A minibinder against an ABC transporter related protein, swap by swap

The target was an ABC transporter related protein, or possibly one domain of it: MLLVTEDICVRRGEALIGLPDLHLGTGETLALTGPSGAGKTSLLLCLAGLVAPVNGTVRLEDRHVWPGHDIDRARLRGRRIGFVFADYRLIDSLSVMDNLQMARASAHLPLDFARAHHLLERLDITALKDRRADRLSQGQAQRVALARAVMNAPALILADEPSAALDEVNAEALLSLMLDLVQDEGTALIVATHDARVKARLGSAVEVVTGARA

The starting design was a minibinder of 68 residues: SEKDHEIAKKIFYEVVEEVGKNDLNAKEVEELGKKLFKKYRSEIEDEELVIKILKKMLEEFKINYFPV

Here is the predicted structure of the unmutated complex.
């Protein structure tokens, strides 16, 4: 199993948010469902090693994300996990190309221009490579964010409501590109979503447990 | 200038690389940015411009990398 979780809960304010135990294989896709505000983001951040769980374990490729040493977790996250935020979170003052290469630099990997060009071509945004991120449309920005998430050829992509800010046409296009990319690369994918149409395109689903017990 | 922008990017990439090596927190990121600015100060033509650019990059990085 690529990703295995057991007894995971995270704290969000005074609430505890639970994750049903996961056994996700290489290249498998999963929807993490629940209403807006149910804690889906906190659970994804926990899986990425960015928010500590109250209890439980997270293992990726037989290595502990939680519990574990901070430096080991950071190295695992940087190389093996890609994250797609709902609001893109690109560095506005950098070009598209610079944003992609930041995924390499933040993981202490050599820059990779060939991979960046390949991803920009796959996402039909090659012409944008030198454009500043603050000059992109929402759909273009989300495609760049997807390219950044895939730059290090991660084992797992975590996507938090990746099409929520997009109109229906751009949302469908992004989802199709995302699924094609992860299929081609054999990357496992978890998408946090409240949209039944997005859920229907994924291999399985689990629902956030609100009011969880530690 | 373009040279100053490239220096700001250079400093920023060095901070990001160190975060990748050592899992720095947001405060440590800010401290490293200041340290590296001082290191490259003699090469900077417009210090105010470099500080402005670097501050923006670091703030955006902190929001993206340390979301809570």
């Amino acid at each position: 199993m690529l990703l295995v979780t057991e007894d995971i809960c995270v704290r969000r304010g005074e609430a505890l948010i639970g994750l049903p135990d996961l056994h996700l294989g290489t290249g498998e896709t999963l929807a993490l469902t629940g209403p807006s505000g149910a804690g889906k983001t906190s659970l994804l951040l926990c899986l990425a090693g960015l928010v500590a769980p109250v209890n439980g374990t997270v293992r990726l490729e037989d290595r502990h994300v939680w519990p574990g040493h901070d430096i080991d977790r950071a190295r695992l996250r940087g190389r093996r996990i890609g994250f797609v935020f709902a609001d893109y979170r690109l560095i506005d003052s950098l070009s598209v190309m610079d944003n992609l290469q930041m995924a390499r630099a933040s993981a202490h990997l050599p820059l990779d221009f060939a991979r960046a060009h390949h991803l920009l071509e796959r996402l039909d945004i090659t012409a944008l490579k030198d454009r500043r991120a603050d000059r992109l449309s929402q759909g273009q920005a989300q495609r760049v964010a997807l390219a950044r998430a895939v730059m290090n050829a991660p084992a797992l992509i975590l996507a938090d409501e990746p099409s929520a800010a997009l109109d229906e046409v751009n949302a469908e296009a992004l989802l199709s590109l995302m699924l094609d990319l992860v299929q081609d690369e054999g990357t496992a994918l978890i998408v946090a979503t409240h949209d039944a149409r997005v859920k229907a395109r994924l291999g399985s689903a689990v629902e956030v447990v609100t009011g969880a017990r530690a | 200038s373009e040279k100053d922008h490239e220096i700001a990017k250079k400093i920023f990439y060095e901070v990001v690389e160190e975060v990748g090596k050592n899992d720095l927190n947001a405060k440590e990121v800010e401290e490293l940015g200041k340290k590296l600015f001082k290191k490259y100060r003699s090469e900077i033509e417009d210090e105010e411009l470099v500080i402005k650019i670097l501050k923006k990059m670091l703030e955006e990085f902190k929001i993206n990398y340390f979301p809570v």

All structures and binding outcomes here were predicted by computer, and none was measured in an experiment.

The binder sat on the target mainly through its first and third helices. On helix 1, Phe12, Tyr13 and Val16 covered a largely nonpolar patch formed by target Leu94, Met102, Ala105 and Ser106. Binder Lys9 made a salt bridge with target Asp98, Lys21 leaned on target His108, and the loop residue Asp23 met target Ala74. On helix 3, Met57, Glu60, Ile63 and Asn64 lay along the target loop from Arg89 to Leu94, mixing packing with hydrogen bonds. Each variant was compared with the parent sequence, meaning the best design up to that point.

1. Swapping phenylalanine 61 to tyrosine and isoleucine 63 to asparagine left predicted binding about the same. The ring at 61 had grazed target Ile91 and now grazed target Met102 and Ser106, while position 63 lost its backbone hydrogen bond to target Arg89. Neither new polar group on helix 3 found a firm partner, and the parent sequence stayed.

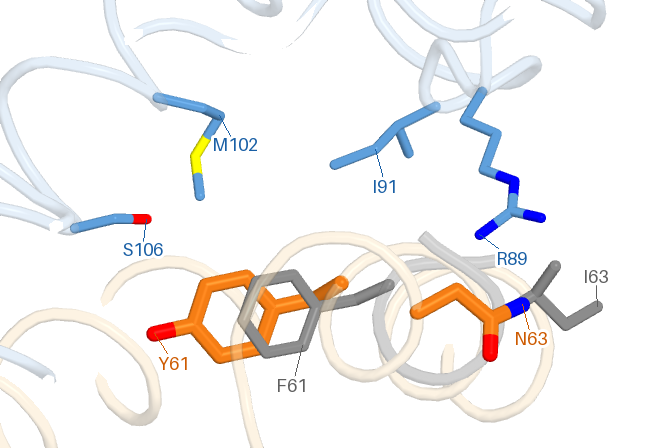
Phenylalanine 61 to tyrosine and isoleucine 63 to asparagine, with old side chains in gray, new ones in orange, and target Arg89, Ile91, Met102 and Ser106 in blue. Only one of the repeated predictions is pictured each time, with dashes for its possible hydrogen bonds; the text goes by what most predictions agree on, which may be fewer bonds.

2. Changing tyrosine 13 to phenylalanine and proline 67 to glycine was computed to be strongly favorable. Tyr13 had hydrogen-bonded to the backbone of target Asp98 and rested on target Ala105. Without the hydroxyl, Phe13 settled against target Asp98, Met102 and Ala105, which suggested that a plain ring suited this patch. Position 67, near the binder's end, touched the target only lightly either way, while binder Asp23 gained contact with target Ile71 and a salt bridge to target Arg75. This variant alone could not divide the credit, and both swaps entered the parent sequence.

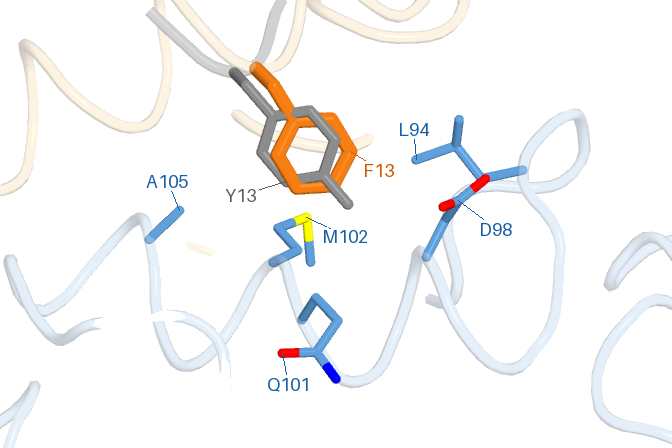
Tyrosine 13 to phenylalanine among target Leu94, Asp98, Gln101, Met102 and Ala105.

3. The predicted effect of aspartate 23 to leucine with lysine 56 to glutamate was neutral. Leu23 traded the salt bridge with target Arg75 for packing against it, and position 56 lost its salt bridge with target Asp92. New polar contacts, including a salt bridge from binder Glu60 to target Arg89, may have compensated. Neither swap was kept.

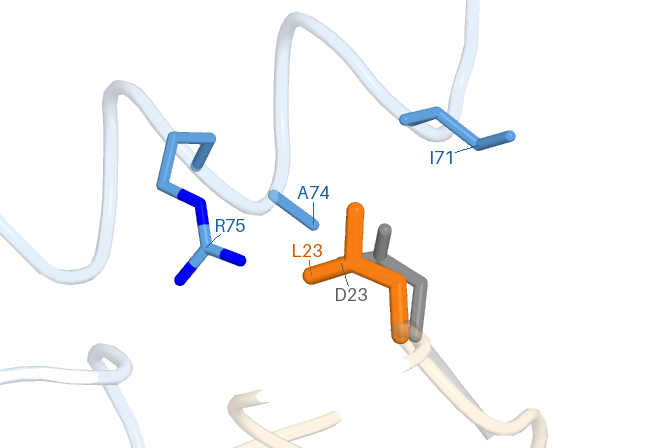
Aspartate 23 to leucine beside target Ile71, Ala74 and Arg75.

4. With phenylalanine 66 to valine and glycine 67 to aspartate, the variant was predicted to bind much more weakly and was dropped. Val66 lost a faint contact with target Leu50, which Asp67 only brushed. Binder Tyr65 moved from target Ser106 to Met102, and binder Asp23 lost its salt bridge. Such light local contacts hardly explained the loss, though valine's poor fit to helices or the removal of flexible glycine may have mattered.

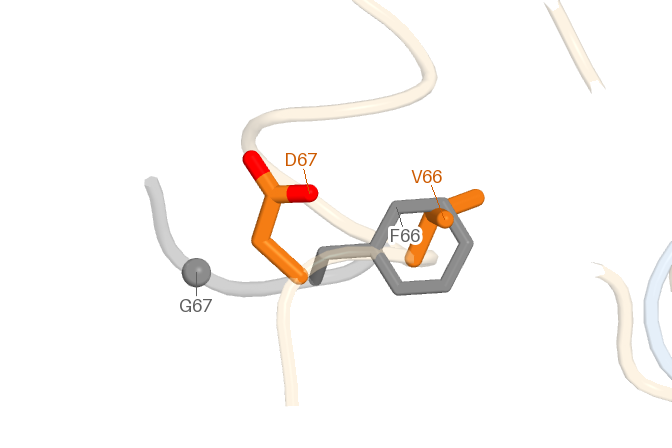
Phenylalanine 66 to valine and glycine 67 to aspartate, with the old binder laid onto the new pose and no target residue near enough to draw.

5. Swapping lysine 56 to glutamine and methionine 57 to isoleucine had a large negative predicted effect. Neutral Gln56 gave up the salt bridge to target Asp92, and binder Ile63 stopped packing against target Arg89. Ile57 still lay on target Ile91 and Leu94. Since variant 3 had lost the same bridge at no net cost, isoleucine's stiffer, branched shape may have contributed. The parent sequence was retained.

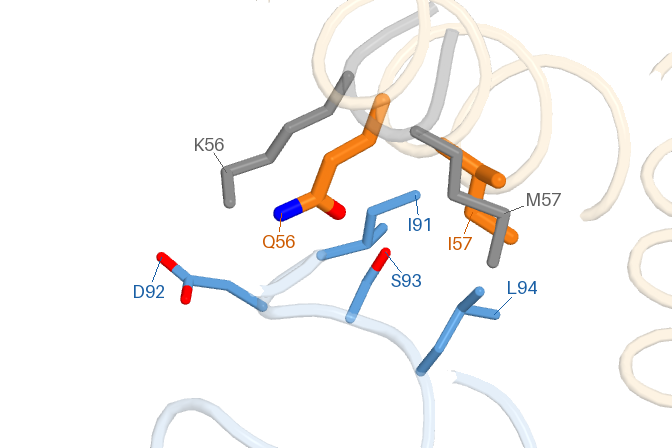
Lysine 56 to glutamine and methionine 57 to isoleucine along target Ile91, Asp92, Ser93 and Leu94.

6. Lysine 21 to leucine, paired with phenylalanine 61 to methionine, was computed to be highly unfavorable. In the parent sequence, Lys21 rested on target His108 and Phe61 on target Met102 and Ser106. Neither replacement held a lasting contact, the binder shifted, and its Phe12 came off target Ile91. One or both original side chains probably helped seat the binder, and both were retained.

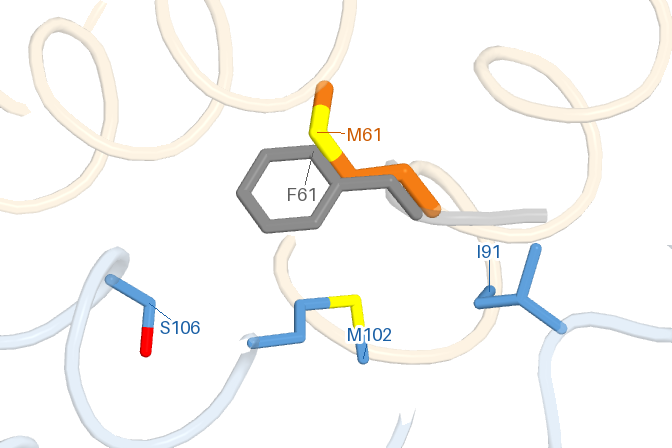
Phenylalanine 61 to methionine near target Ile91, Met102 and Ser106.

7. A variant carrying phenylalanine 13 to tyrosine and aspartate 23 to serine was predicted to bind far more weakly. Tyr13 made hydrogen bonds to the backbone of target Asp98 and Met102 in place of the ring's broad packing. Ser23 kept contact with target Ile71 but not the bridge to target Arg75. Burying a hydroxyl means stripping away its water, a cost the new bonds may not have repaid, although either swap could have been responsible. Both were discarded.

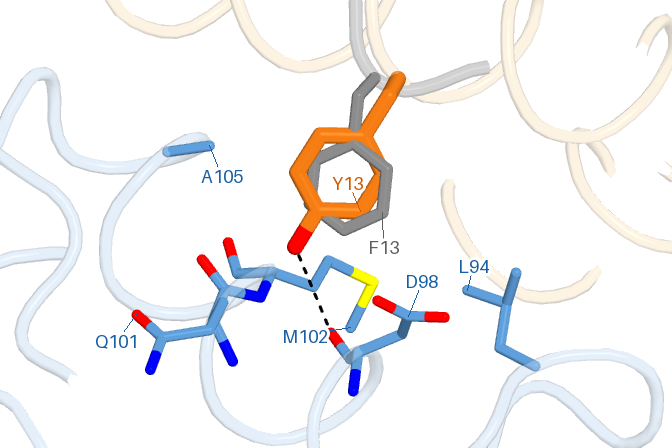
Phenylalanine 13 to tyrosine with target Leu94, Asp98, Gln101, Met102 and Ala105.

8. On its own, glycine 67 to proline had a negative predicted effect. Proline sat more closely against target Leu50, but binder Phe61 and Tyr65 both left target Ser106, and binder Asp23 lost its salt bridge. Its rigid ring plausibly disturbed the seating of helix 3. This single swap showed that the predictions preferred Gly67, which stayed.

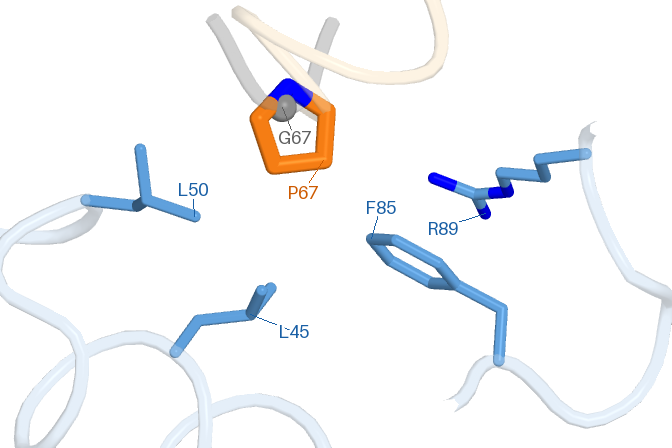
Glycine 67 to proline near target Leu45, Leu50, Phe85 and Arg89.

9. Changing lysine 21 to serine and phenylalanine 61 to isoleucine was computed to be very unfavorable, and the variant was set aside. The binder could not be placed reliably, so nothing could be said about what replaced the contacts with target His108, Met102 and Ser106. As in variant 6, the two positions changed together, leaving their separate roles unresolved.

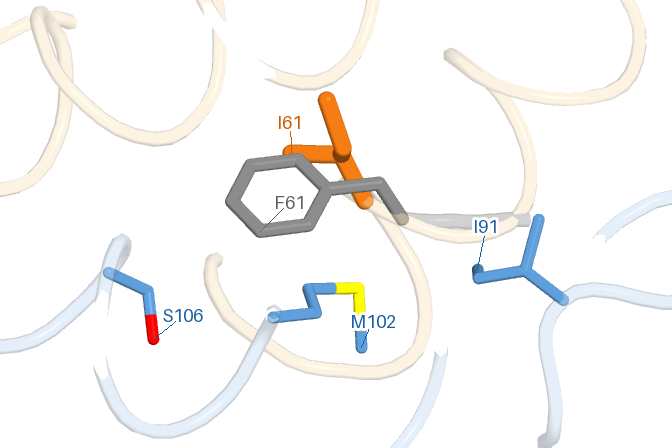
Phenylalanine 61 to isoleucine, with the variant laid onto the earlier design's pose beside target Ile91, Met102 and Ser106.

10. After the single swap of isoleucine 63 to lysine, the binder was predicted to bind more tightly. Lys63 kept the backbone hydrogen bond to target Arg89 but lost the packing there. Binder Asp23 gained contact with target Ala74 while losing its salt bridge, and binder Asn64 lost its hydrogen bond to target Arg89. These contacts did not explain the gain; perhaps lysine better suited a partly exposed helical site. Lys63 joined the parent sequence.

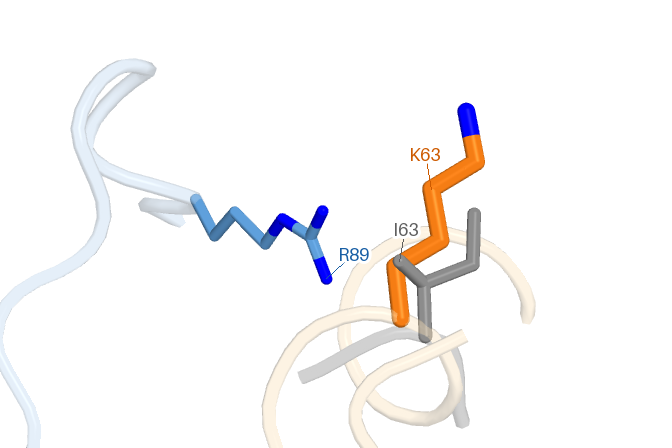
Isoleucine 63 to lysine next to target Arg89.

11. For glutamate 60 to leucine, the predicted effect was strongly negative. Glu60 had hydrogen-bonded to the backbone of target Asp92, despite their like charges. Leucine lay against target Arg89 and Ile91 but could not supply that bond, and binder Lys63 also lost its bond to target Arg89. Fastening this loop apparently mattered more than relieving the repulsion, so Glu60 stayed.

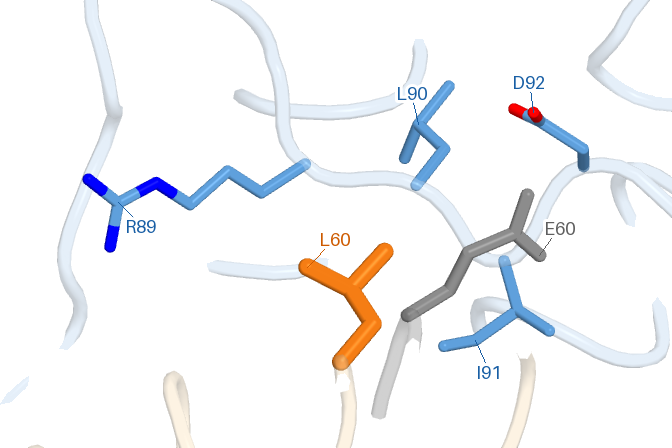
Glutamate 60 to leucine against target Arg89, Leu90, Ile91 and Asp92.

12. Phenylalanine 12 to methionine with asparagine 22 to valine made little computed difference. Met12 kept contact with target Met102 but let go of target Ile91 and Leu94, and position 22 still only skimmed target Ile71. Binder Phe13 reached target Gln101, possibly offsetting the loss. The swaps were not carried forward.

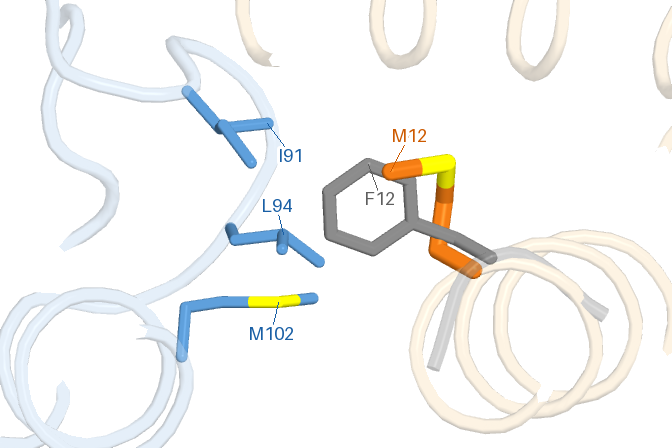
Phenylalanine 12 to methionine facing target Ile91, Leu94 and Met102.

13. Together, aspartate 23 to isoleucine and asparagine 64 to tyrosine were computed to be favorable. Ile23 kept the contacts with target Ile71 and Ala74 and added target Arg75. Where Asn64 had made only glancing contacts, Tyr64 lay against target Met102 and Arg148. Aromatic rings pair well with methionine and arginine, and either swap may have helped by burying more surface. Both entered the parent sequence.

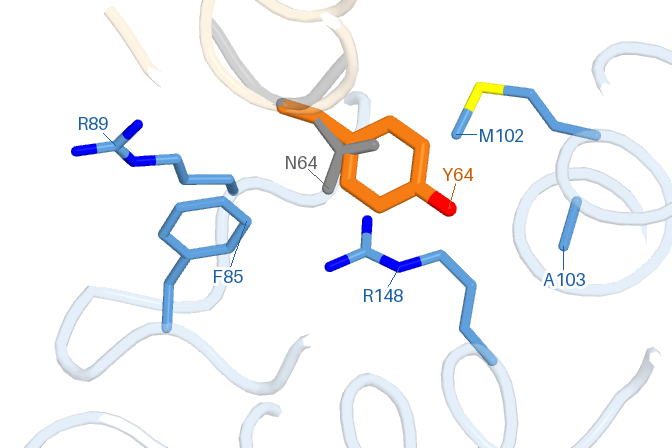
Asparagine 64 to tyrosine among target Phe85, Arg89, Met102, Ala103 and Arg148.

14. Swapping histidine 5 to threonine and valine 19 to leucine left predicted binding essentially level. On helix 1, Thr5 lost a marginal contact with target Arg132, while the longer Leu19 met target Ser106 more fully. These small changes may have cancelled or mattered little, and the parent sequence stood.

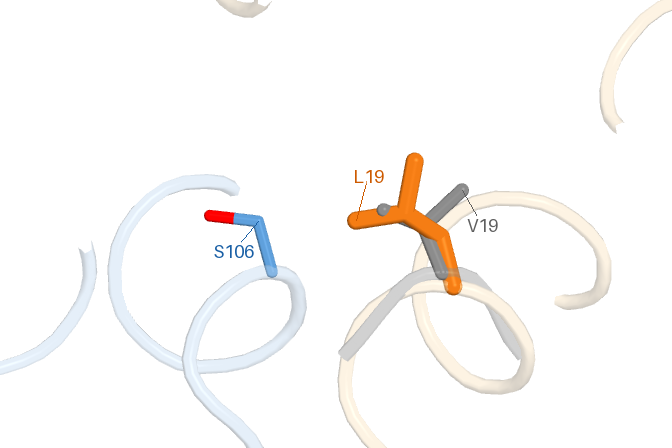
Valine 19 to leucine beside target Ser106.

15. Lysine 9 to glutamate with glutamate 17 to arginine was computed to be about neutral. Glu9 still rested on target Leu94, but now faced target Asp98 with a like charge instead of a salt bridge. Position 17 remained at the fringe of target Ala105. The bridge may have been worth little, as is common for charge pairs near water. Neither swap was adopted.

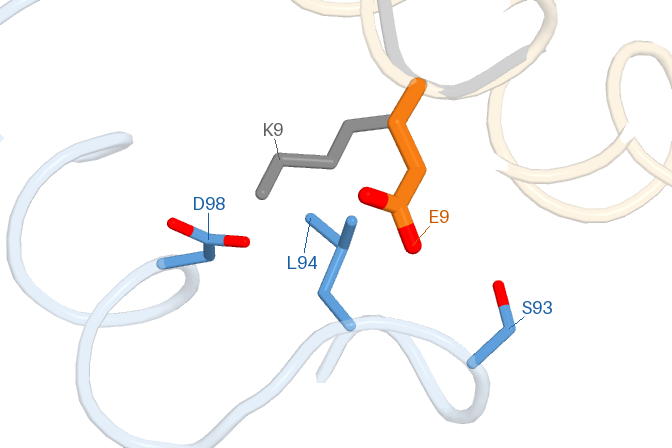
Lysine 9 to glutamate near target Ser93, Leu94 and Asp98.

The best design overall was variant 13, predicted to bind far more tightly than the start. It carried tyrosine 13 to phenylalanine, aspartate 23 to isoleucine, isoleucine 63 to lysine, asparagine 64 to tyrosine and proline 67 to glycine.

Its sequence was: SEKDHEIAKKIFFEVVEEVGKNILNAKEVEELGKKLFKKYRSEIEDEELVIKILKKMLEEFKKYYFGV

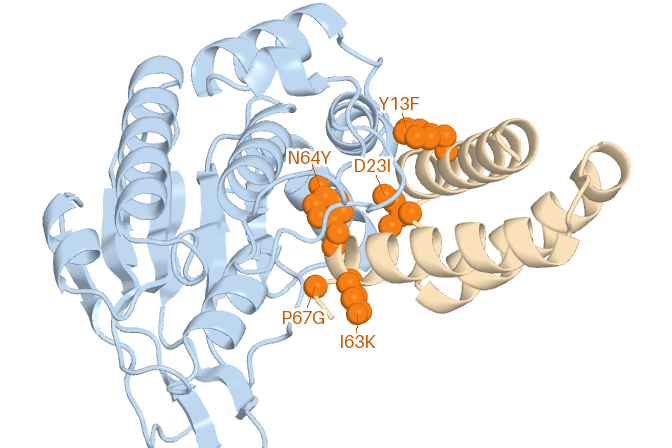
The whole final complex, with the target in pale blue, the binder in pale orange and the side chains that differ from the start as orange spheres.

Against this target, the predictions favored nonpolar cover around target Leu94, Met102 and Ser106, supplied by binder Phe12, Phe13, Val16, Met57 and Phe61 and extended by Tyr64 and Tyr65. They also favored a design with nonpolar Ile23 against target Ile71, Ala74 and Arg75, and with Lys21 and Lys56 still meeting target His108 and Asp92. Where these positions were varied, the evidence came from paired swaps. Single swaps gave clearer support to hydrogen-bonding glutamate over leucine at binder position 60, lysine over isoleucine at 63, and flexible glycine over proline at 67.

The predictions disfavored replacing binder Lys21 and Phe61 together, and likewise the pairs Tyr13 with Ser23, Gln56 with Ile57, and Val66 with Asp67. They tolerated the swaps tried at binder positions 5, 9, 12, 17, 19 and 22. On the whole, they favored broad packing and the hydrogen bond to the backbone of target Asp92 more consistently than any one salt bridge.